# Changing a minibinder against a protein tyrosine phosphatase

The target was a protein tyrosine phosphatase from Chloroflexota.

Target sequence: MAQRPIRVLFVCTGNICRSPMAEAILRHKVAQLGLDGVIEVDSAGTDSWHVGERPHRGTIRELQRRGVPVPDHRARALTADDLRTFDYILTMDLDNLNAVRSLVRRTGANIEPRPILEFLDDPNAPMEVPDPYYERNFDEVYDLLDKAIDGFLETLIRTHRLTPRRS

Starting binder sequence: RRYFFFDEDGYVTEEELRYFRQRYIDADDIAERYGTEDSEEAYDEAFYEYYYYIDALKRRRRRR

The two are predicted to dock like this:
Amino acid sequence: MAQRPIRVLFVCTGNICRSPMAEAILRHKVAQLGLDGVIEVDSAGTDSWHVGERPHRGTIRELQRRGVPVPDHRARALTADDLRTFDYILTMDLDNLNAVRSLVRRTGANIEPRPILEFLDDPNAPMEVPDPYYERNFDEVYDLLDKAIDGFLETLIRTHRLTPRRS
Amino acid sequence: RRYFFFDEDGYVTEEELRYFRQRYIDADDIAERYGTEDSEEAYDEAFYEYYYYIDALKRRRRRR
């Protein structure tokens, strides 16, 4: 009796820096808990300028430094079909959130996007994941996403009554 | 021949944008394959050169 997987989509602007990093981090944690096949992860962008590109080399290098598998991912634009396919849509900043909300309104989809940093357990936490594109602060972005994704994953486990495997 | 303005005093042709994009794609492939310090530097130069024009074009369109 197979359960339908829980589908998670991370959204940033270009789908080369922040959202592929978040995708990789969550997929890695899911695999470590034996929840691969229960939770499925993808990412997309709110614009199309980078469609077809690999993740930014800064994201790739940071994931490699952390021992997190680099996703075999190519940048893609968010679609109306994503709003029907994914159970959770997680945004990096306010521009991303507003762009997804605009698509939800235009399509009448029954999903509400949520900022990933909403899942931090820190009242002083920033509201937005900074864009490492110019500042090259991929290590700081990784640390922020890593913490927020722990909180999100804990929420998934509780909400869906999942049974992680501990090794 | 098509032109894209990226600031008041500058413009770039469609052919030039395709050249910069292809240079970035090629540098990305090399850095992925070899991962040397030199290939990563070449990637950075090609990526930010191409993206400089793209960002300028995006900003100019939004001012309208």

All structures and effects on binding were predicted by computer, not measured.

Step 1. The starting binder served as the first template, meaning the best design so far. Changing F to S at position 47 and R to F at position 61 made it far inferior by the score. Both positions lay in binder helix 3, where F47 had nestled among target I16, H50, H56 and Y133, and binder R61 had rested on target W49. The variant could not be placed reliably on the target. Serine probably left a gap where the ring had been, although either change could have been responsible.

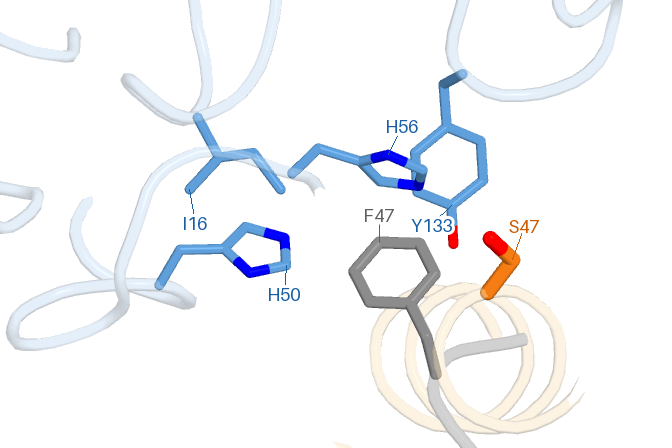
F to S at position 47, overlaid on the template's pose, with the old side chain gray, the new one orange and target I16, H50, H56 and Y133 blue. In every panel, a dashed line is a polar contact in that particular model; a bond that most other predictions lack is treated as absent in the text.

Step 2. A variant with E to L at position 40 and Y to R at position 43 was far inferior by the score. In helix 3, E40 had formed salt bridges with target R57 and R61, while Y43 had leaned on R57 and hydrogen-bonded to its backbone. No dependable complex emerged. Removing an acid and adding a base plausibly suited this positively charged patch poorly.

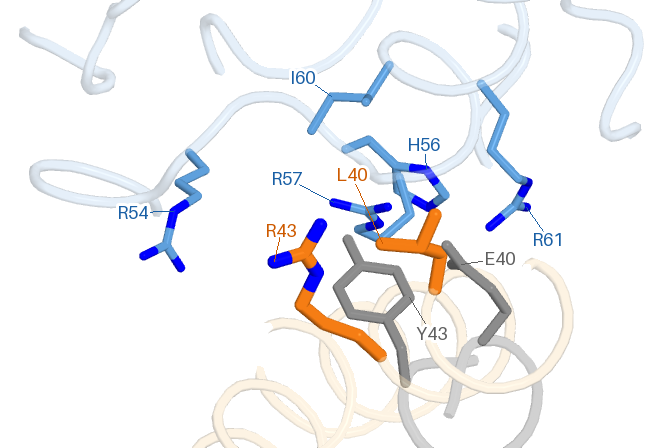
E to L at position 40 and Y to R at position 43, overlaid on the template's pose near target H56, R57 and R61.

Step 3. Next came E to Q at position 40 and F to R at position 47, which scored far below the template. The binding geometry was uncertain. Glutamine lacked the charge for E40's salt bridges, and arginine brought a flexible, charged side chain to the site of F47's nonpolar ring. Either could have explained the loss.

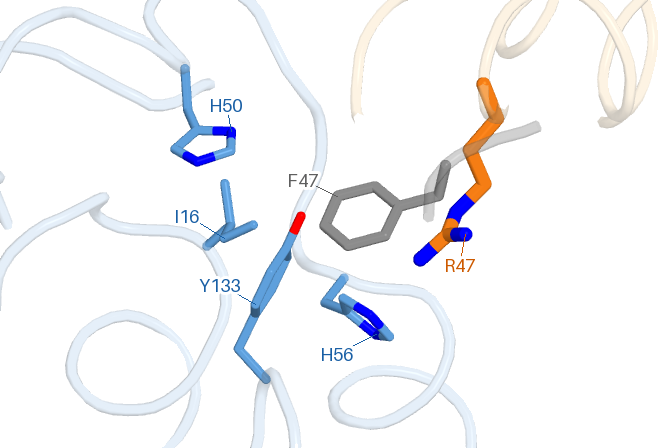
F to R at position 47, with target I16, H50, H56 and Y133.

Step 4. Combining A to M at position 31 with D to K at position 44 gave a design far inferior by the score. A31, in helix 2, had sat against target R57, and D44, in helix 3, had grazed target R61 and R136. With no reliable placement to inspect, crowding by methionine and repulsion of lysine by the arginines remained only possibilities.

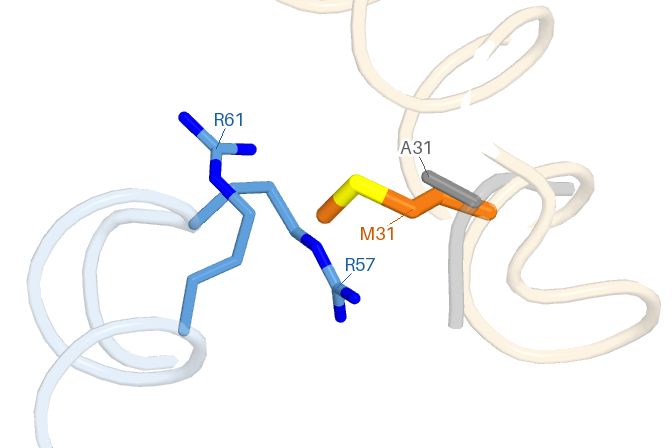
A to M at position 31, overlaid on the template's pose beside target R57 and R61.

Step 5. The score fell steeply with D to A at position 28 and F to M at position 47. D28, in helix 2, had made a salt bridge with target R54, which alanine could not supply. Methionine kept position 47 hydrophobic but lacked a flat aromatic face. Both losses may have mattered, though the modelled complex was too uncertain to show how.

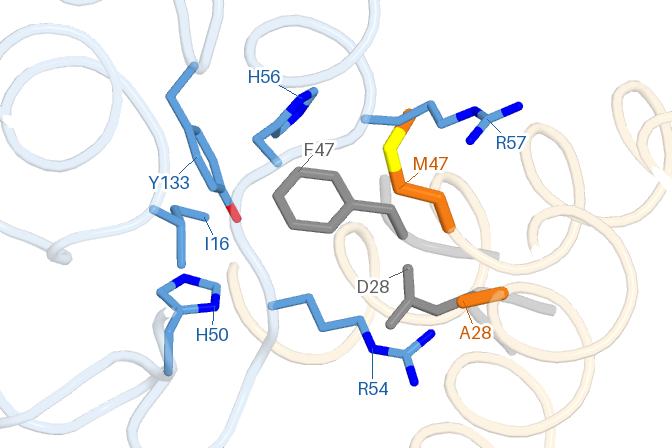
D to A at position 28 and F to M at position 47, with target I16, H50, R54, H56 and Y133.

Step 6. Changing D to E at both positions 28 and 44 proved inferior by the score. The longer E44 reached target R136 to form a salt bridge. However, E28 only brushed target R54, where D28 had been paired with it, and binder E32 no longer lay against R54. Since the charges were unchanged, side-chain length appeared to matter as well.

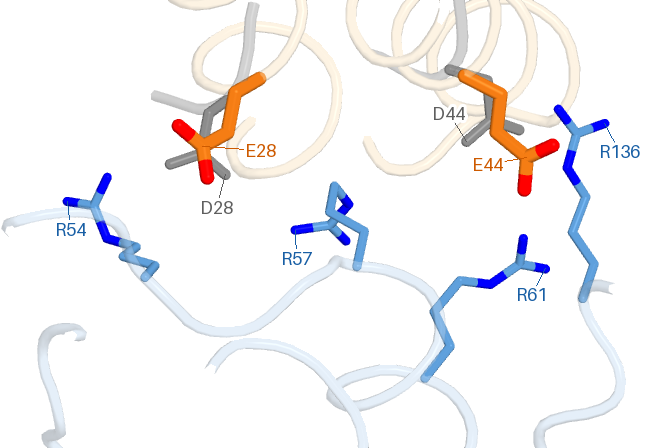
D to E at positions 28 and 44, with target R54, R57, R61 and R136.

Step 7. With Y to N at position 43 and Y to L at position 48, the binder was far inferior by the score. Y48, in helix 3, had lain against target Y133 and R136 and hydrogen-bonded to the Y133 backbone, much as Y43 had engaged target R57. The variant had no trustworthy bound position, perhaps because it gave up the rings and hydroxyl groups at both sites together.

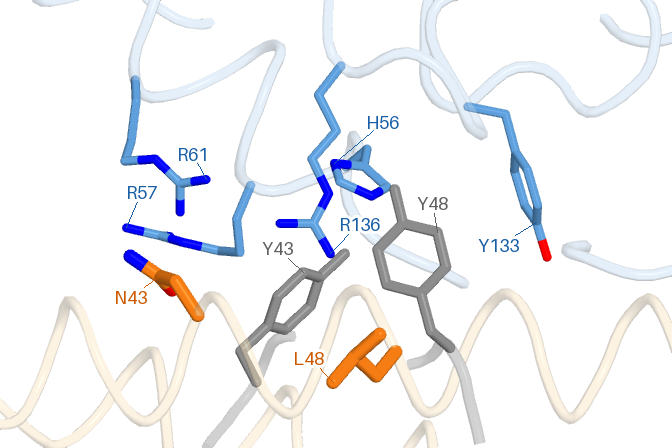
Y to N at position 43 and Y to L at position 48, overlaid on the template's pose near target R57, Y133 and R136.

Step 8. Two charge reversals, E to K at position 32 and E to R at position 40, yielded a far inferior score. Both glutamates had formed salt bridges with target R57, and E40 also with target R61. The binder could not be positioned with confidence, as might be expected if attraction to these arginines had become repulsion.

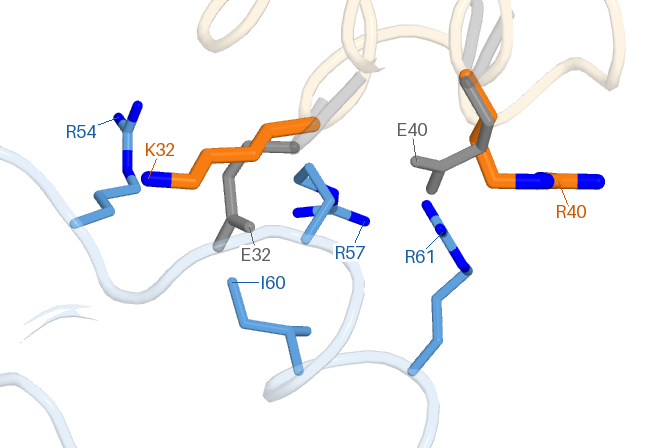
E to K at position 32 and E to R at position 40, overlaid on the template's pose near target R54, R57 and R61.

Step 9. A to D at position 31 was paired with Y to W at position 51, and the result was far inferior by the score. Y51, in helix 3, had touched target H50 and Y133 and hydrogen-bonded to H50. Tryptophan may have been too bulky there, or aspartate may have fitted poorly where A31 had met target R57, despite its complementary charge. No reliable complex was available to decide.

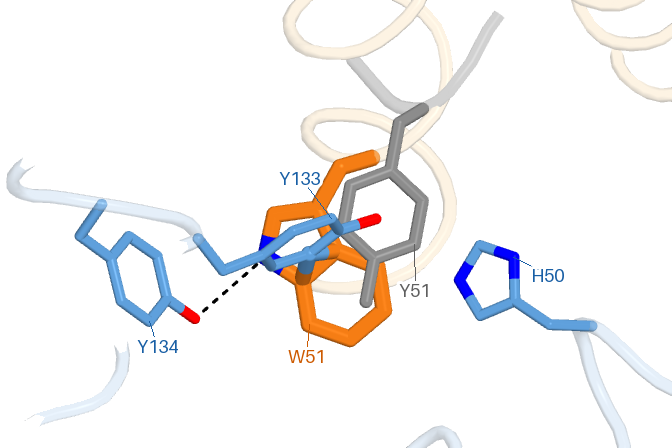
Y to W at position 51, with target H50, Y133 and Y134.

Step 10. The design carrying Y to M at position 51 and Y to V at position 53 was superior by the score and became the template. M51 stayed against target Y133 but gave up H50, and position 53 made no lasting target contact before or after. Elsewhere, binder Y50 gained packing and a hydrogen bond with target E53, and E40 settled against target R57. Hydrogen bonds from binder Y24 to target E53 and from Y48 to the target Y133 backbone were lost, as was the packing of E32 against target R54. The smaller side chains may have allowed a favorable rearrangement, but neither change could be credited alone.

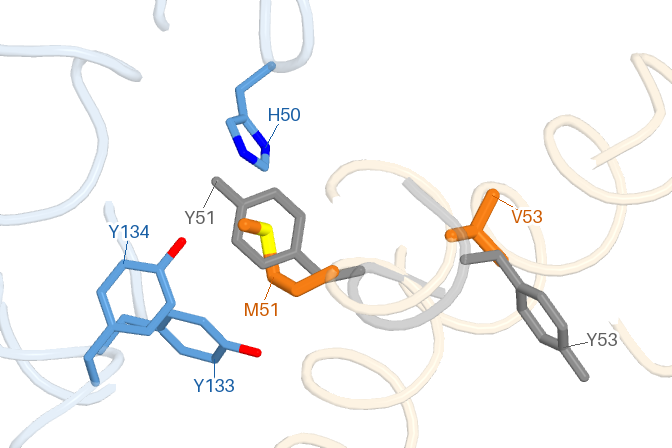
Y to M at position 51 and Y to V at position 53, with target H50, Y133 and Y134.

Step 11. On the new template, R to Q at position 21 with E to W at position 32 was inferior by the score. R21, in helix 2, had formed a salt bridge with target E53 and a hydrogen bond to the target V51 backbone, whereas Q21 made no persistent contact. W32 lay against target R54 and I60 in place of the salt bridge to R57. Binder Y24 regained its hydrogen bond to E53, but Y50 lost hold of that residue. The added nonpolar contact apparently did not repay the lost polar ones.

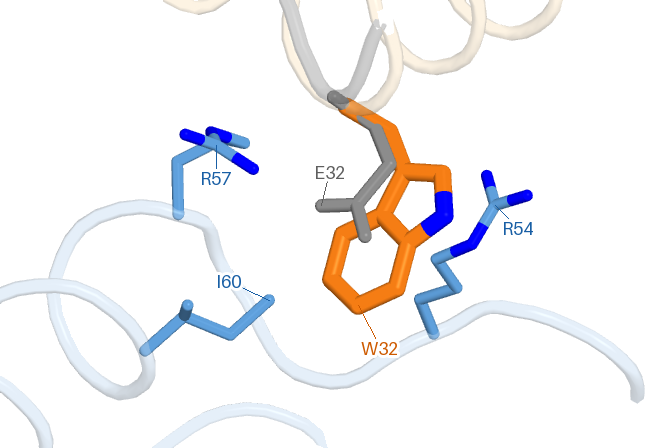
E to W at position 32, with target R54, R57 and I60.

Step 12. Changing D to E at position 55 and R to L at position 61 left the score essentially level, so the template was retained. In helix 3, E55 hydrogen-bonded to target Y134, which D55 had only skimmed, and L61 rested on target W49 as arginine had. Binder E32 also regained its packing against target R54. The W49 contact thus seemed not to need a charge, and extra contacts did not guarantee a gain.

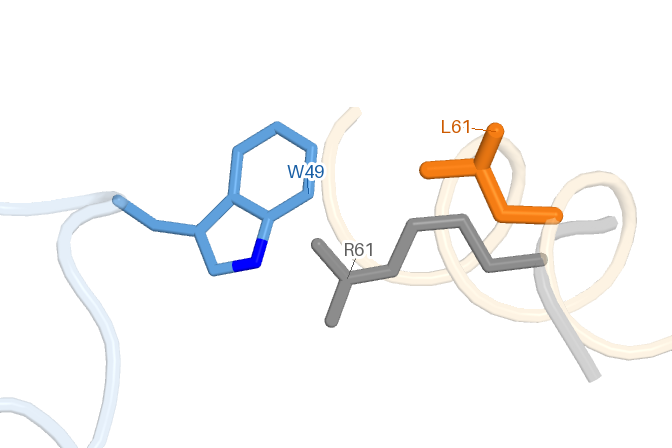
R to L at binder position 61, with target W49.

Step 13. The pair A to I at position 31 and F to L at position 47 was far inferior by the score. In this template, A31 both touched target R57 and hydrogen-bonded to it through the binder backbone. The variant found no well-defined position on the target. Branched isoleucine may have crowded that close approach, and leucine may have filled the F47 site incompletely.

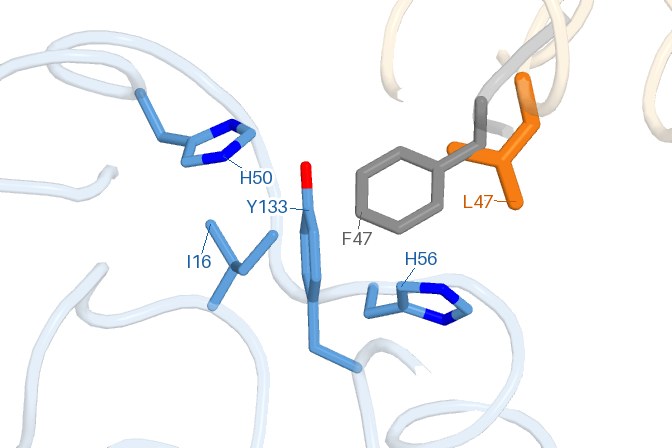
F to L at position 47, with target I16, H50, H56 and Y133.

Step 14. A far inferior score followed Y to G at position 24 and E to Y at position 40. Glycine removed the ring that had rested on target E53 and may have loosened helix 2, while tyrosine could not replace E40's salt bridges to target R57 and R61. These explanations were tentative, because the complex could not be modelled with confidence.

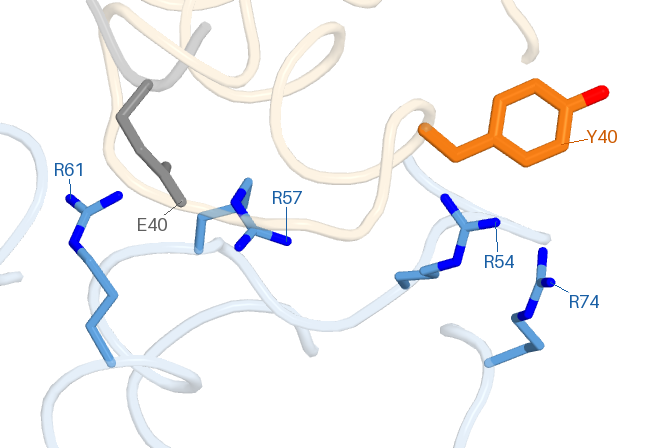
E to Y at position 40, overlaid on the template's pose near target R54, R57, R61 and R74.

Step 15. Introducing E to Y at position 32 and E to D at position 40 made the design inferior by the score. The shorter D40 kept the salt bridges to target R57 and R61 but no longer lay along their side chains. Y32 touched target R54, and the salt bridge from this position to R57 was gone. Binder Y50 also lost target E53, although Y24 gained a hydrogen bond to it and R21 gained one to the target W49 backbone. Keeping an acid at position 40 may have limited the damage.

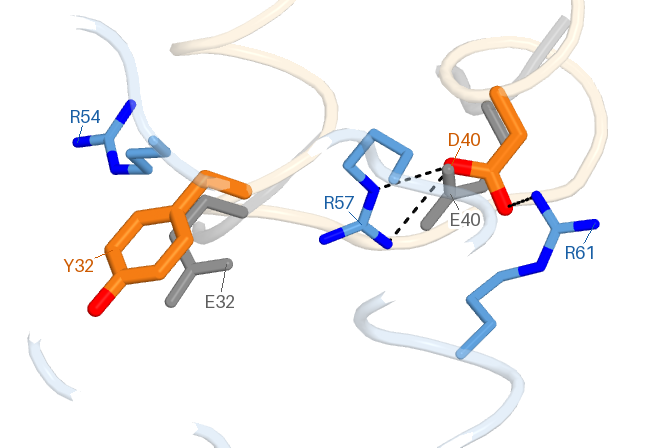
E to Y at position 32 and E to D at position 40, with target R54, R57 and R61.

Step 16. By the score, F to E at position 47 with D to E at position 55 was inferior to the template. E47 touched and hydrogen-bonded to target H56 and formed a salt bridge with R136, but abandoned I16, H50 and Y133. E55 engaged target Y134, while binder Y43 lost its contact with H56 and its hydrogen bond to the target R57 backbone. Since E55 had been tolerated in step 12, position 47 was the likelier cause. Its new polar contacts may explain why the decline was milder than with other replacements of F47.

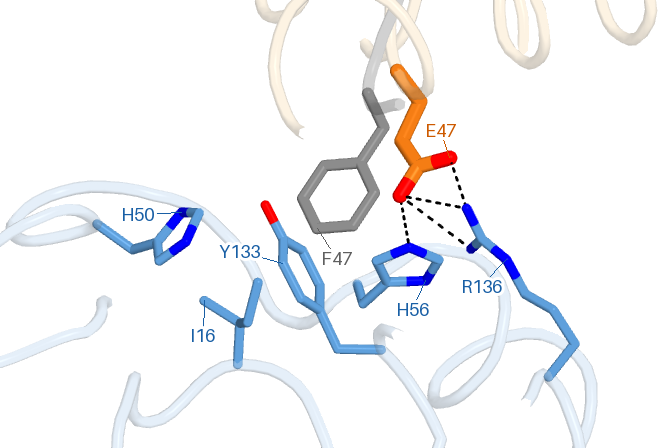
F to E at position 47, with target I16, H50, H56, Y133 and R136.

Step 17. Changing Y to D at position 48 and D to N at position 55 produced a design superior by the score, and both changes entered the template. Y48 had by now retained only a glancing contact with target Y133, whereas D48 hydrogen-bonded to it and formed a salt bridge with target R136. N55 hydrogen-bonded to target Y134, and binder Y24 recovered its hydrogen bond to target E53. Turning marginal contacts into specific polar ones probably helped, though the share of each change was unknown.

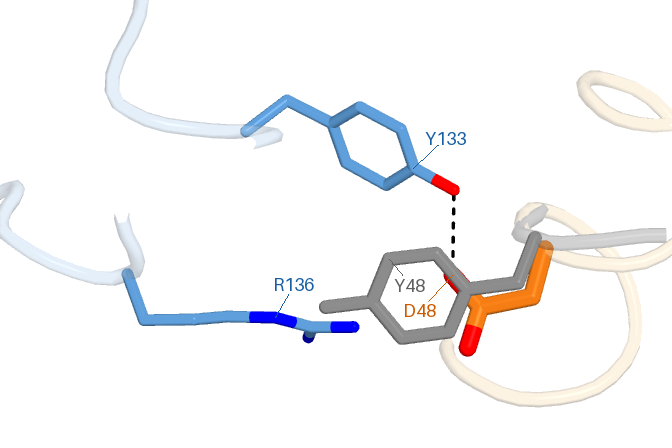
Y to D at position 48, with target Y133 and R136.

Step 18. Against this template, E to T at position 40 with Y to H at position 43 was far inferior by the score. Short, neutral T40 scarcely reached target R61 and made no salt bridges. H43 still met target R57, but lacked tyrosine's hydrogen bond to its backbone and the contact with target H56. Binder Y24 also lost its hydrogen bond to target E53. Both charge and reach appeared to count in this region.

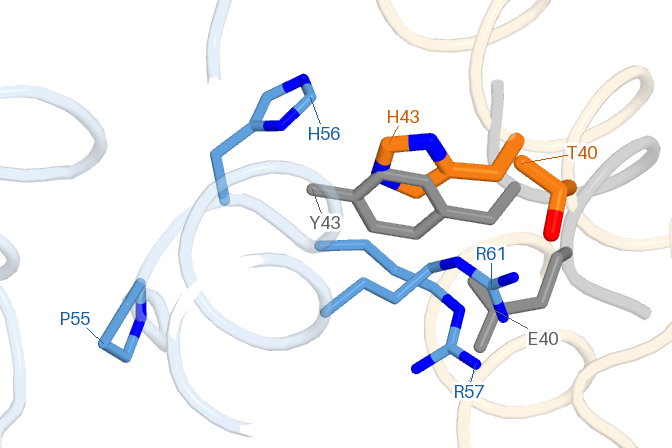
E to T at position 40 and Y to H at position 43, with target P55, H56, R57 and R61.

Step 19. A variant with I to D at position 25 and Y to H at position 50 scored about the same as the template and was not adopted. I25, in helix 2, had made no consistent target contact, and D25 only grazed target E53. Binder H50 kept a hydrogen bond to E53, but lost tyrosine's packing against target H50 and E53 and its hydrogen bond to the target W49 backbone. Binder Y24's hydrogen bond to E53 also disappeared. The contacts did not explain why these losses cost so little.

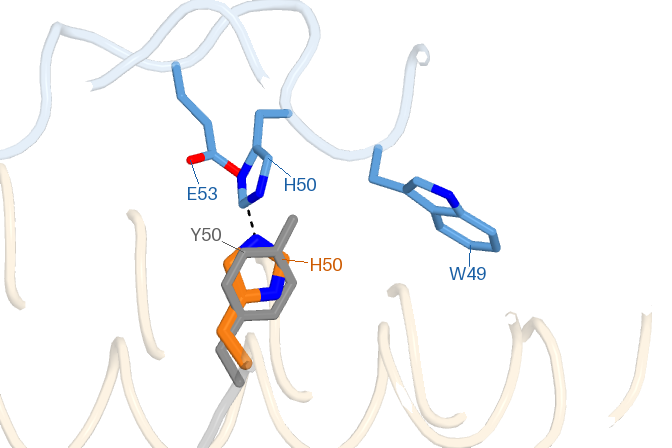
Y to H at binder position 50, with target W49, H50 and E53.

The best design was the template from step 17, which carried Y to D at position 48, Y to M at position 51, Y to V at position 53 and D to N at position 55. It was far superior to the starting binder by the score, and its interface was predicted with confidence.

Final binder sequence: RRYFFFDEDGYVTEEELRYFRQRYIDADDIAERYGTEDSEEAYDEAFDEYMYVINALKRRRRRR

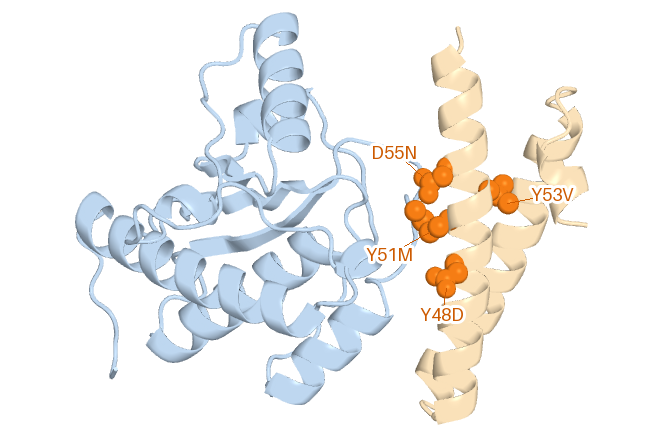
The whole final complex, with the target pale blue, the binder pale orange and the side chains that differ from the start shown as orange spheres.

The predictions favored acidic binder residues facing the target's arginines: D28 and D29 at R54, E32 and E40 at R57, E40 and D44 at R61, and D48 at R136. They also favored phenylalanine at position 47 among target I16, H50, H56 and Y133, tyrosine at position 43 beside target H56 and R57, and a small alanine at position 31. Because the changes came in pairs, each preference was an inference.

Near target Y133 and Y134, the favored combination was a flexible, nonpolar M51 with the short, polar D48 and N55. Binder R21, Y24 and Y50 supplied polar contacts to target E53, while binder L17, I54, L57, K58 and R61 gathered around target W49, with K58 also pairing with target D47. Binder positions 25, 50, 55 and 61 appeared to tolerate some variation.

The predictions disfavored designs that put positive charge opposite the target's arginines, removed the acid at position 32 or 40, enlarged A31, or replaced Y43 or F47. Even variants with similar side chains at positions 28, 40 and 47 fell short, suggesting that predicted binding depended on length and shape as well as on charge and hydrophobicity.